# A minibinder for ribosomal protein bS18-alanine N-acetyltransferase

The target, a gammaproteobacterial bS18-alanine N-acetyltransferase: MMKISTLKQSDLATAYLIEKLSHDFPWTERVFYGNQGEKYHNLKISVNNQIIGYAITQCVLDEATLFNIALHPDYQGKGYGRLLLEELIKELIKKGILTLWLEVRESNASALHLYDKLGFHQVTVRKDYYPAKKGREDALVLALTLFSDE

The starting minibinder, 91 residues long: MSSNSNGQNGAGVHMRNSEYKAKWVKFRTEHKIEELKEKYAKYGVEKELEGFEEKVKEIDKEEDFDKKQEKFIELFKEVRAFQRELRKKYG

Folding the sequences together gives this model.
Amino acid sequence: MMKISTLKQSDLATAYLIEKLSHDFPWTERVFYGNQGEKYHNLKISVNNQIIGYAITQCVLDEATLFNIALHPDYQGKGYGRLLLEELIKELIKKGILTLWLEVRESNASALHLYDKLGFHQVTVRKDYYPAKKGREDALVLALTLFSDE
Amino acid sequence: MSSNSNGQNGAGVHMRNSEYKAKWVKFRTEHKIEELKEKYAKYGVEKELEGFEEKVKEIDKEEDFDKKQEKFIELFKEVRAFQRELRKKYG
Repeated sequence: MMKISTLKQSDLATAYLIEKLSHDFPWTERVFYGNQGEKYHNLKISVNNQIIGYAITQCVLDEATLFNIALHPDYQGKGYGRLLLEELIKELIKKGILTLWLEVRESNASALHLYDKLGFHQVTVRKDYYPAKKGREDALVLALTLFSDE
Repeated sequence: MSSNSNGQNGAGVHMRNSEYKAKWVKFRTEHKIEELKEKYAKYGVEKELEGFEEKVKEIDKEEDFDKKQEKFIELFKEVRAFQRELRKKYG
């Protein structure tokens, strides 16, 4: 049974194991634990009461920035990340957020395809932003308009 | 079949640390300033926008990345307040 809910302090140890498994260059434990609190809207996704992923989002005024989204490797490619992201978008709309921002590796074609289908558009490129196995890699800056204030 | 489009959510979003958080808020602030320059150039607001750019340079001197981020968040709020004034006055 799948459920999406608030990522709580008591969840962080388990969630951090997912961080280490799902990213080539994971956050340190200190950084992972530090991206919690009032400025954040953090969600977990669980299957059969086991955390399988999370989304770490910071809100400033009516803008939100998705800092980190991850799924346990055994649960990737099954639609859970899309469900998590769609629920995040719904909750951000309820909070009055007008724009959701993110940065994504230019090489991550599957993520870029997903964000395009959800309506994200590319705003700019940050050169040599991400570490890679050899050298560095660009980040694409994407935005999703939740409401138009024009 | 659709391994990456049919709900695939490897997502790929991963901001690295406090330095990158400060760089992100700096970027958002600068990008908003540029947006205002482009949209409102014909209304003679260059001095106010240059003032914000000078504040970016001053905040960028902060060595503590958490303090730098907080200062950029406050500057972003100032820029957004100015955006609201411009929108009321000029559309």

The site had two main parts. A binder loop, residues 11 to 16, ran along the target strand bearing Phe67 and Ile69, beside target Trp27. Binder helices 1 and 3 covered a neighboring target surface, where hydrophobic Val60, Leu61 and Trp101 adjoined acidic Asp62 and Glu63.

All structures and binding effects here were computed, not measured. Each round changed the parent, meaning the best binder so far.

## Round 1: Arg16 to Pro, Lys21 to Leu

Binder Arg16 lay against target Pro131, near Arg136, while Lys21 in helix 1 hydrogen-bonded to target Asn35 and Tyr40. Substituting Pro and Leu was predicted to improve binding, and both were kept. In a shifted pose, Pro16 met target Trp27, Val31 and Asn35, and both new residues touched target Phe67. Less charge repulsion and more nonpolar contact may have helped, though neither change was tested alone.

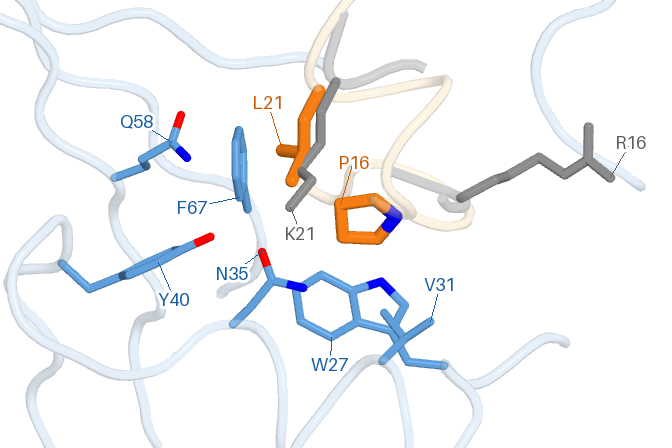
Arg16 to Pro and Lys21 to Leu near target Trp27, Asn35 and Phe67, with old side chains overlaid in gray, new ones orange and target residues blue. Only one of the repeated predictions is pictured each time, with dashes for its possible hydrogen bonds; the text follows the consensus of the predictions, so the two can differ.

## Round 2: Ser18 to Thr, Gln69 to Lys

Binder Ser18 had no steady partner, and Gln69 in helix 3 grazed target Lys39 and Gln58. With Thr and Lys, predicted affinity rose sharply, making this the parent. Lys69 hydrogen-bonded to target Tyr40, Thr18 brushed target Arg30 and Val31, and binder Val13 regained a backbone bond to target Ile69 lost in round 1. Better seating of the loop may explain the joint gain.

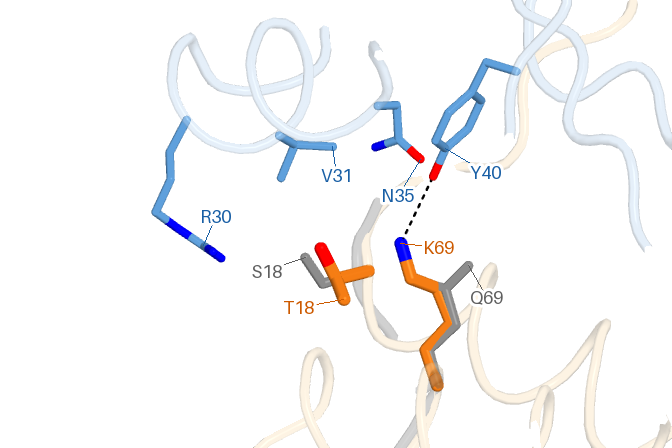
Ser18 to Thr and Gln69 to Lys, with target Arg30, Val31 and Tyr40.

## Round 3: Trp24 to Asn, Glu70 to Tyr

Trp24 in binder helix 1 contacted target Thr65, Trp101, Glu103 and Val141; binder Glu70 paired with target Lys39. The variant underperformed badly in silico and could not be placed reliably. Losing the broad indole ring, the salt bridge or both was the likely cause.

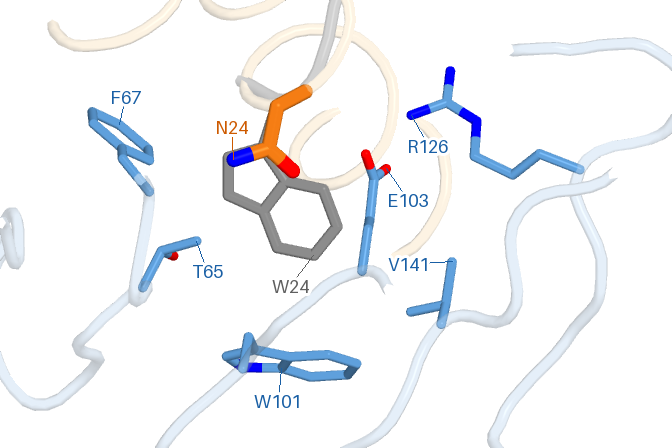
Trp24 to Asn, overlaid on the parent's pose near target Thr65, Trp101 and Val141.

## Round 4: Arg28 to Ser, Lys69 to Tyr

Arg28 in binder helix 1 formed a salt bridge with target Glu63 and leaned on Trp101; binder Lys69 bonded to target Tyr40. Predicted affinity fell steeply with their replacement, and no dependable pose emerged. Serine presumably lacked the reach and charge to engage the glutamate, though the tyrosine may also have hurt.

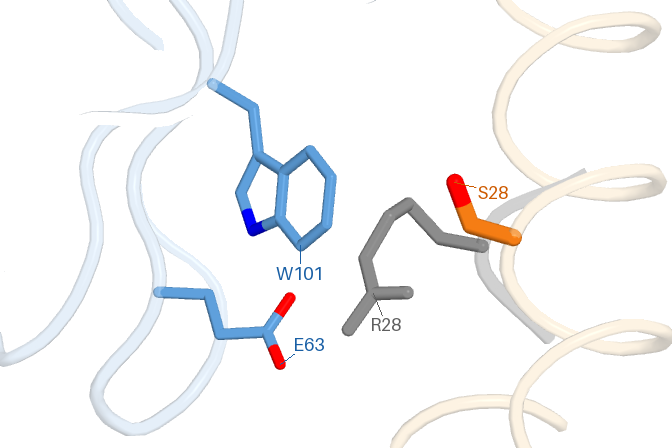
Arg28 to Ser, overlaid on the parent's pose beside target Glu63 and Trp101.

## Round 5: Asn4 to Asp, Met15 to Ile

Binder Asn4 skimmed target Asp24. Binder Met15 made backbone bonds to target Trp27 and Phe67 and rested against Phe67 and Glu103. The changes left predicted affinity about level and were not kept. Asp4 grazed target Asn108, while Ile15 preserved both backbone bonds, suggesting that these mattered more than the lost Glu103 contact.

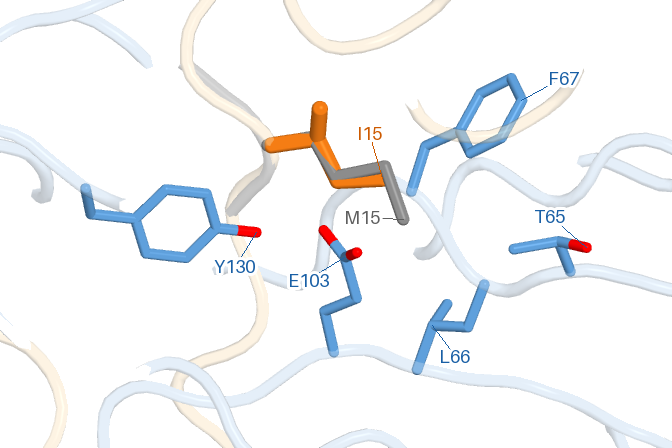
Met15 to Ile, with target Phe67 and Glu103.

## Round 6: Asn9 to Phe, Phe76 to Glu

Binder Asn9 bonded to the backbone of target Ile69, and Phe76 in helix 3 covered target Val60 and Glu63. The pair of changes was predicted to impair binding severely, leaving the pose uncertain. A carboxylate facing this hydrophobic and acidic surface was a plausible cause, but was not isolated.

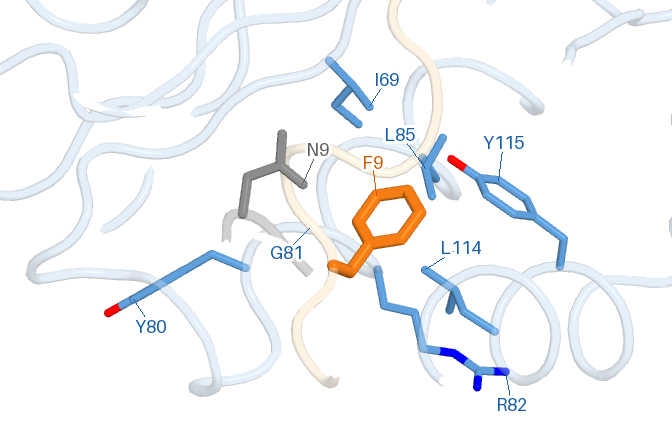
Asn9 to Phe, overlaid on the parent's pose near target Ile69, Gly81 and Leu114.

## Round 7: Met15 to Trp

Binder Met15, lying against target Phe67 and Glu103, was changed alone. Predicted affinity dropped markedly. Trp15 retained the backbone bonds and added others, so its own contacts did not explain the result. Binder Tyr20 and Lys23 lost contact with target Tyr130 and Tyr129, respectively, hinting that the bulky ring disturbed its surroundings.

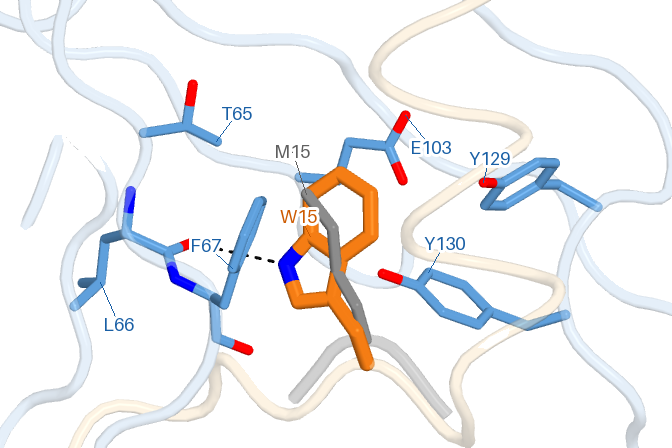
Met15 to Trp, with target Phe67, Tyr129 and Tyr130.

## Round 8: Gly12 to Phe, Pro16 to Ala

In the binder loop, Gly12 lightly touched target Ile69 and Ala111, among others, and Pro16 now rested on target Tyr130. This variant greatly underperformed the parent in silico. Phe12 reached target Ile69 and Gly81, but binder Ala11 lost its Ile69 contact and Ala16 made only glancing ones. The loop may have needed glycine's small size, proline's rigidity or both.

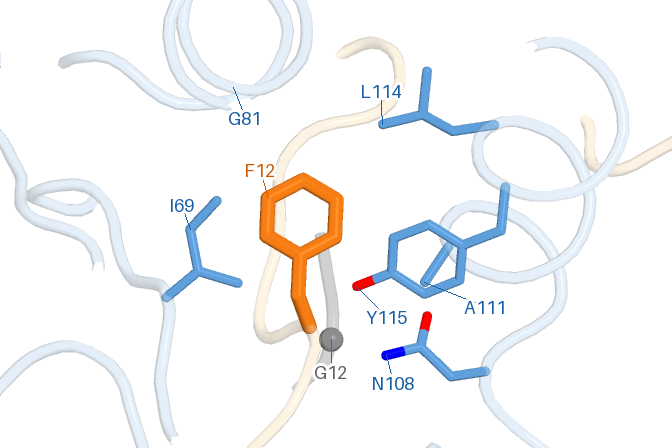
Gly12 to Phe, with target Ile69, Gly81 and Ala111.

## Round 9: Val25 to Tyr

Val25 in binder helix 1 only just reached target Gln58. Tyrosine raised predicted affinity and was carried forward. It hydrogen-bonded to target Gln58 and lay against Val60 and Phe67, while binder Lys69 also gained a bond to Gln58. The longer side chain probably filled unused space, offering a ring to the nonpolar residues and a hydroxyl to the amide.

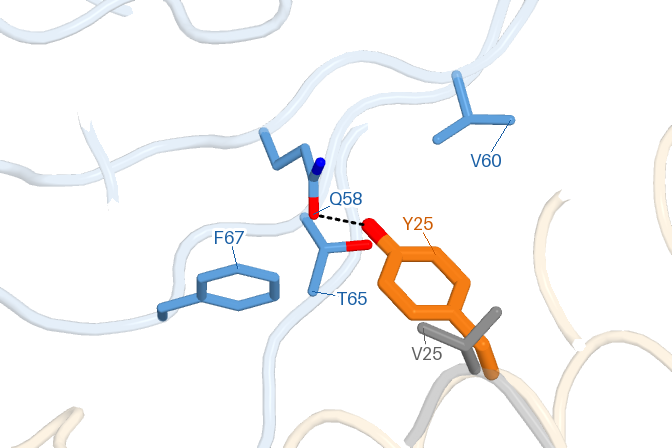
Val25 to Tyr, with target Gln58, Val60 and Phe67.

## Round 10: His14 to Gln

His14 in the binder loop hydrogen-bonded to target Glu19 and nestled among His23, Pro26, Trp27 and Asn68. Glutamine was predicted to impair binding greatly. The pose shifted, Gln14 lay against target Pro131, and binder Val13 lost its backbone bond to target Ile69. The imidazole ring apparently helped hold the loop in register.

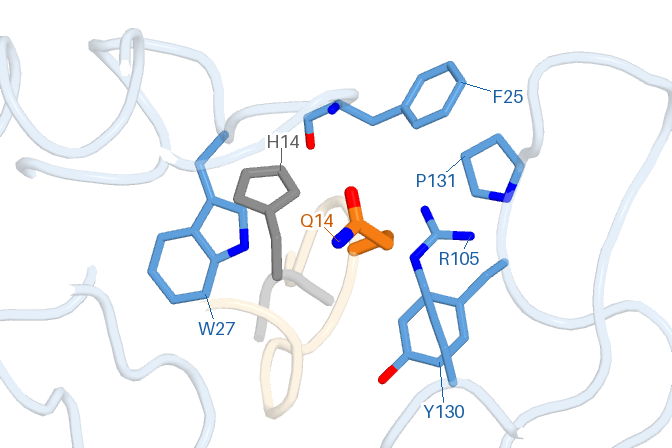
His14 to Gln, with the parent overlaid on the new pose near target Trp27 and Pro131.

## Round 11: His14 to Lys, Arg80 to Gln

Binder His14 occupied its niche by target Glu19, and Arg80 in helix 3 formed salt bridges with target Asp62 and Glu63. Changing both brought a large fall in predicted affinity. Lys14 ended up near target Arg136, a like charge, while Gln80 traded the bridges for a hydrogen bond to Asp62. Either change could have contributed.

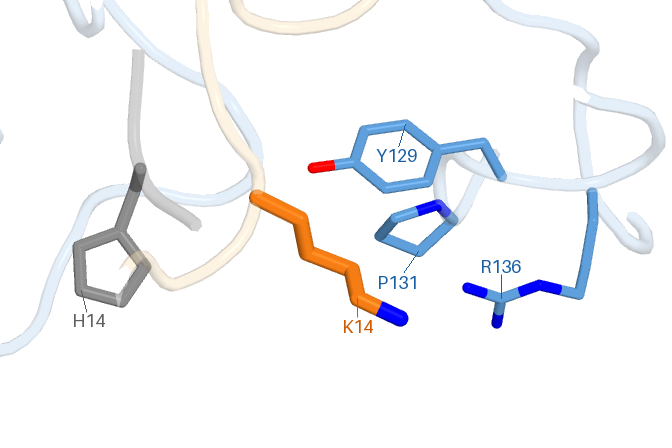
His14 to Lys, with the parent overlaid on the new pose near target Tyr129, Pro131 and Arg136.

## Round 12: Arg28 to Met, Arg80 to Gln

Both binder arginines paired with target Glu63, and Arg80 also with Asp62. In silico, the neutral replacements underperformed by a wide margin. Met28 still touched target Trp101 and Gln80 target Leu61, but the salt bridges vanished and the pose moved. Packing alone seemed unable to replace charge here.

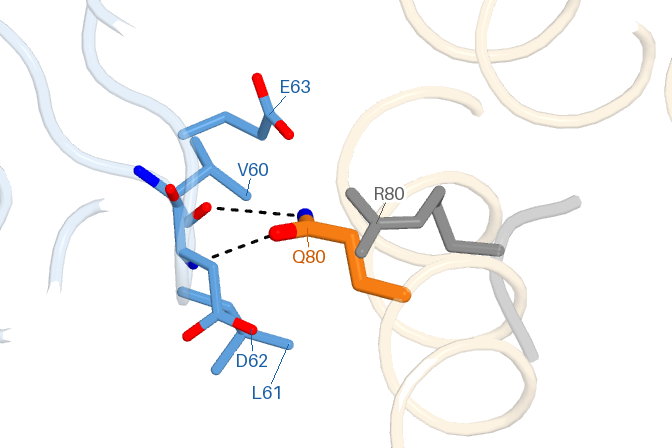
Arg80 to Gln, with target Leu61, Asp62 and Glu63.

## Round 13: Arg28 to Asn

Binder Arg28, the partner of target Glu63 and Trp101, was replaced by itself. Predicted affinity fell sharply, and the binder had no trustworthy placement. This single change was enough for a large loss, probably because the site called for both length and positive charge.

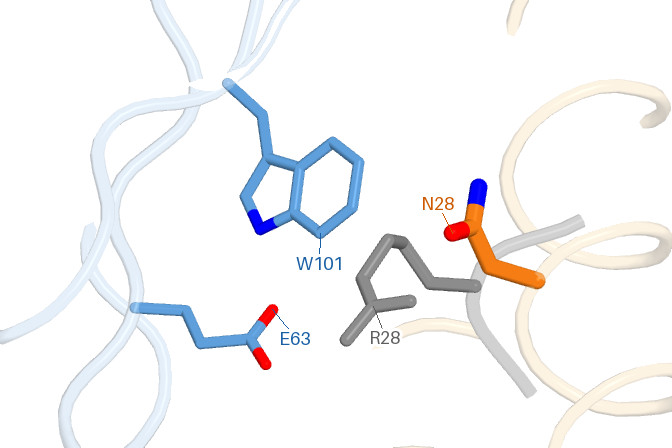
Arg28 to Asn, overlaid on the parent's pose beside target Glu63 and Trp101.

## Round 14: Ala11 to Phe

Binder Ala11 touched target Ile69 and bonded through its backbone to Tyr115. Phenylalanine made little difference to predicted binding and was not adopted. The ring added contacts with target Ala70, Leu71, Gly81 and Leu114, perhaps offset by binder Val13 parting from target Phe67.

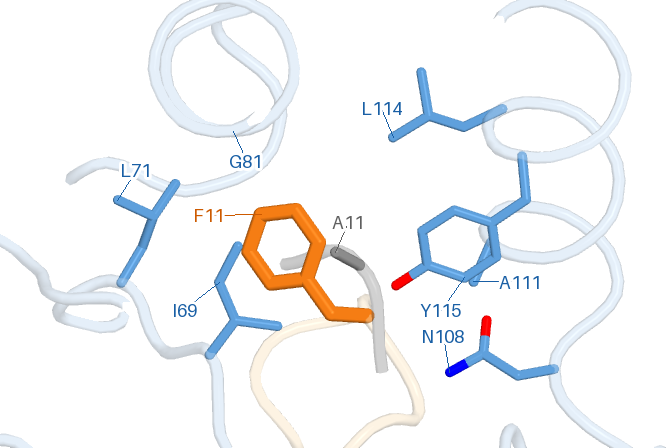
Ala11 to Phe, with target Ile69, Leu71 and Leu114.

## Round 15: Ala11 to Trp

The same binder alanine, beside target Ile69, received a larger ring. The variant roughly matched the parent in silico, so alanine stayed. Trp11 reached target Leu71, Gly81 and Leu114 and kept the Tyr115 bond. That backbone bond, common to all three residues, may have mattered more than size.

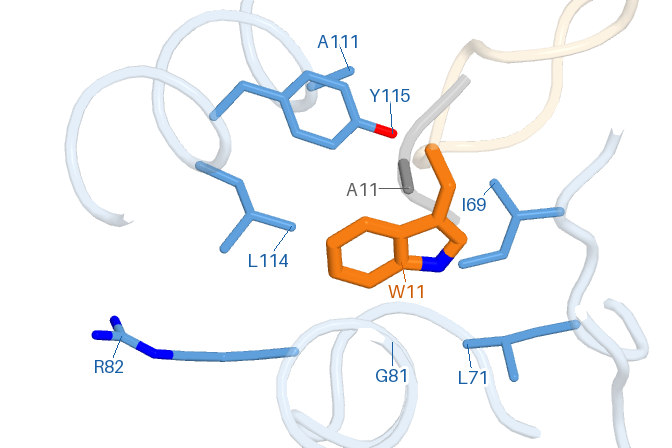
Ala11 to Trp, with target Leu71, Leu114 and Tyr115.

## Round 16: His14 to Gln, Arg87 to Glu

Binder His14 bonded to target Glu19, while Arg87 in helix 3 brushed target Asp149 and Glu150. Together the changes were predicted to impair binding strongly. Glu87 had no steady partner, and Gln14 this time retained most of histidine's contacts. The contacts thus explained little, although glutamine alone had fared poorly in round 10.

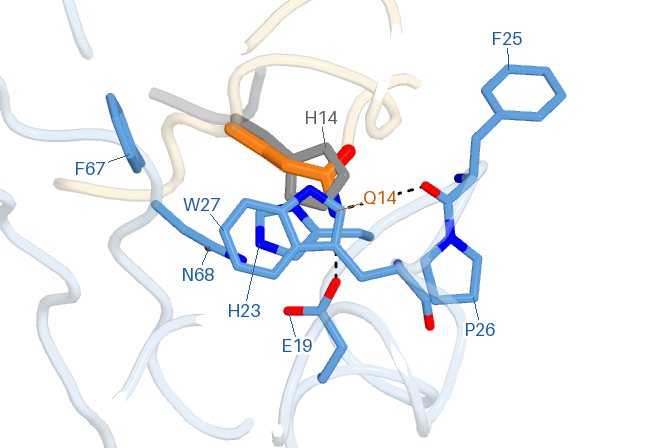
His14 to Gln, with target Glu19, His23 and Trp27.

## Round 17: Ser3 to Asp, His14 to Thr

Binder Ser3 had no lasting contact, whereas His14 sat against target His23 and Trp27. Predicted affinity fell with Asp and Thr, and the parent stood. In a shifted pose, Asp3 touched target Gly77, and Thr14 bonded to target Trp27 and Tyr130 but not Glu19. Threonine may have been too small for histidine's niche.

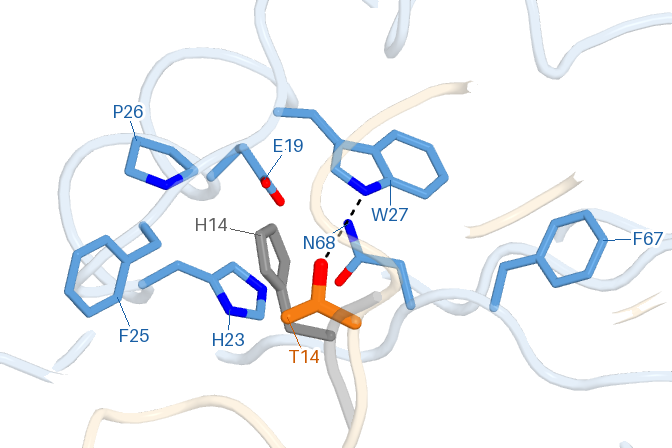
His14 to Thr, with target Glu19, His23 and Trp27.

## The final design and what the target wants

The best design, from round 9: MSSNSNGQNGAGVHMPNTEYLAKWYKFRTEHKIEELKEKYAKYGVEKELEGFEEKVKEIDKEEDFDKKKEKFIELFKEVRAFQRELRKKYG

It carried Arg16 to Pro, Ser18 to Thr, Lys21 to Leu, Val25 to Tyr and Gln69 to Lys. It far outperformed the start in silico, with a confidently modelled interface.

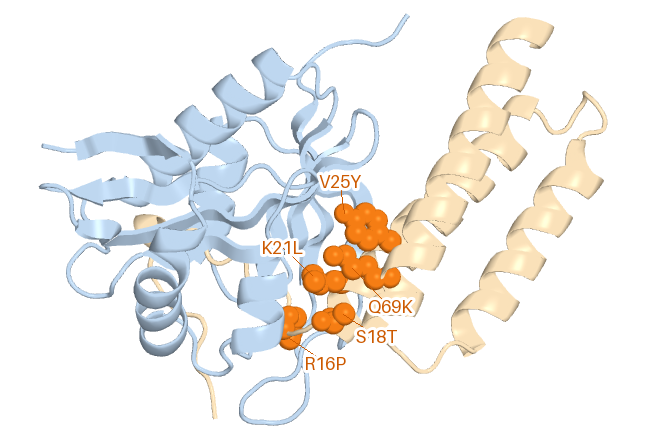
The final complex, with the target pale blue, the binder pale orange and side chains changed from the start as orange spheres.

The predictions favored a binder loop held by backbone bonds at positions 11, 13 and 15, with histidine at 14 facing target Glu19. Position 15 accepted Met or Ile, and extra bulk at 11 brought no gain.

On the binder helices, they favored Tyr25 toward target Gln58, aromatic Trp24 and Phe76 on the hydrophobic surface, and Arg28 and Arg80 at the acidic patch. Of these, only positions 25 and 28 were tested singly. Pro16 with Leu21, and Thr18 with Lys69, were supported as pairs.

The clearest things to avoid, by these predictions, were replacing binder His14, putting tryptophan at 15, and removing the long, positive side chain at 28.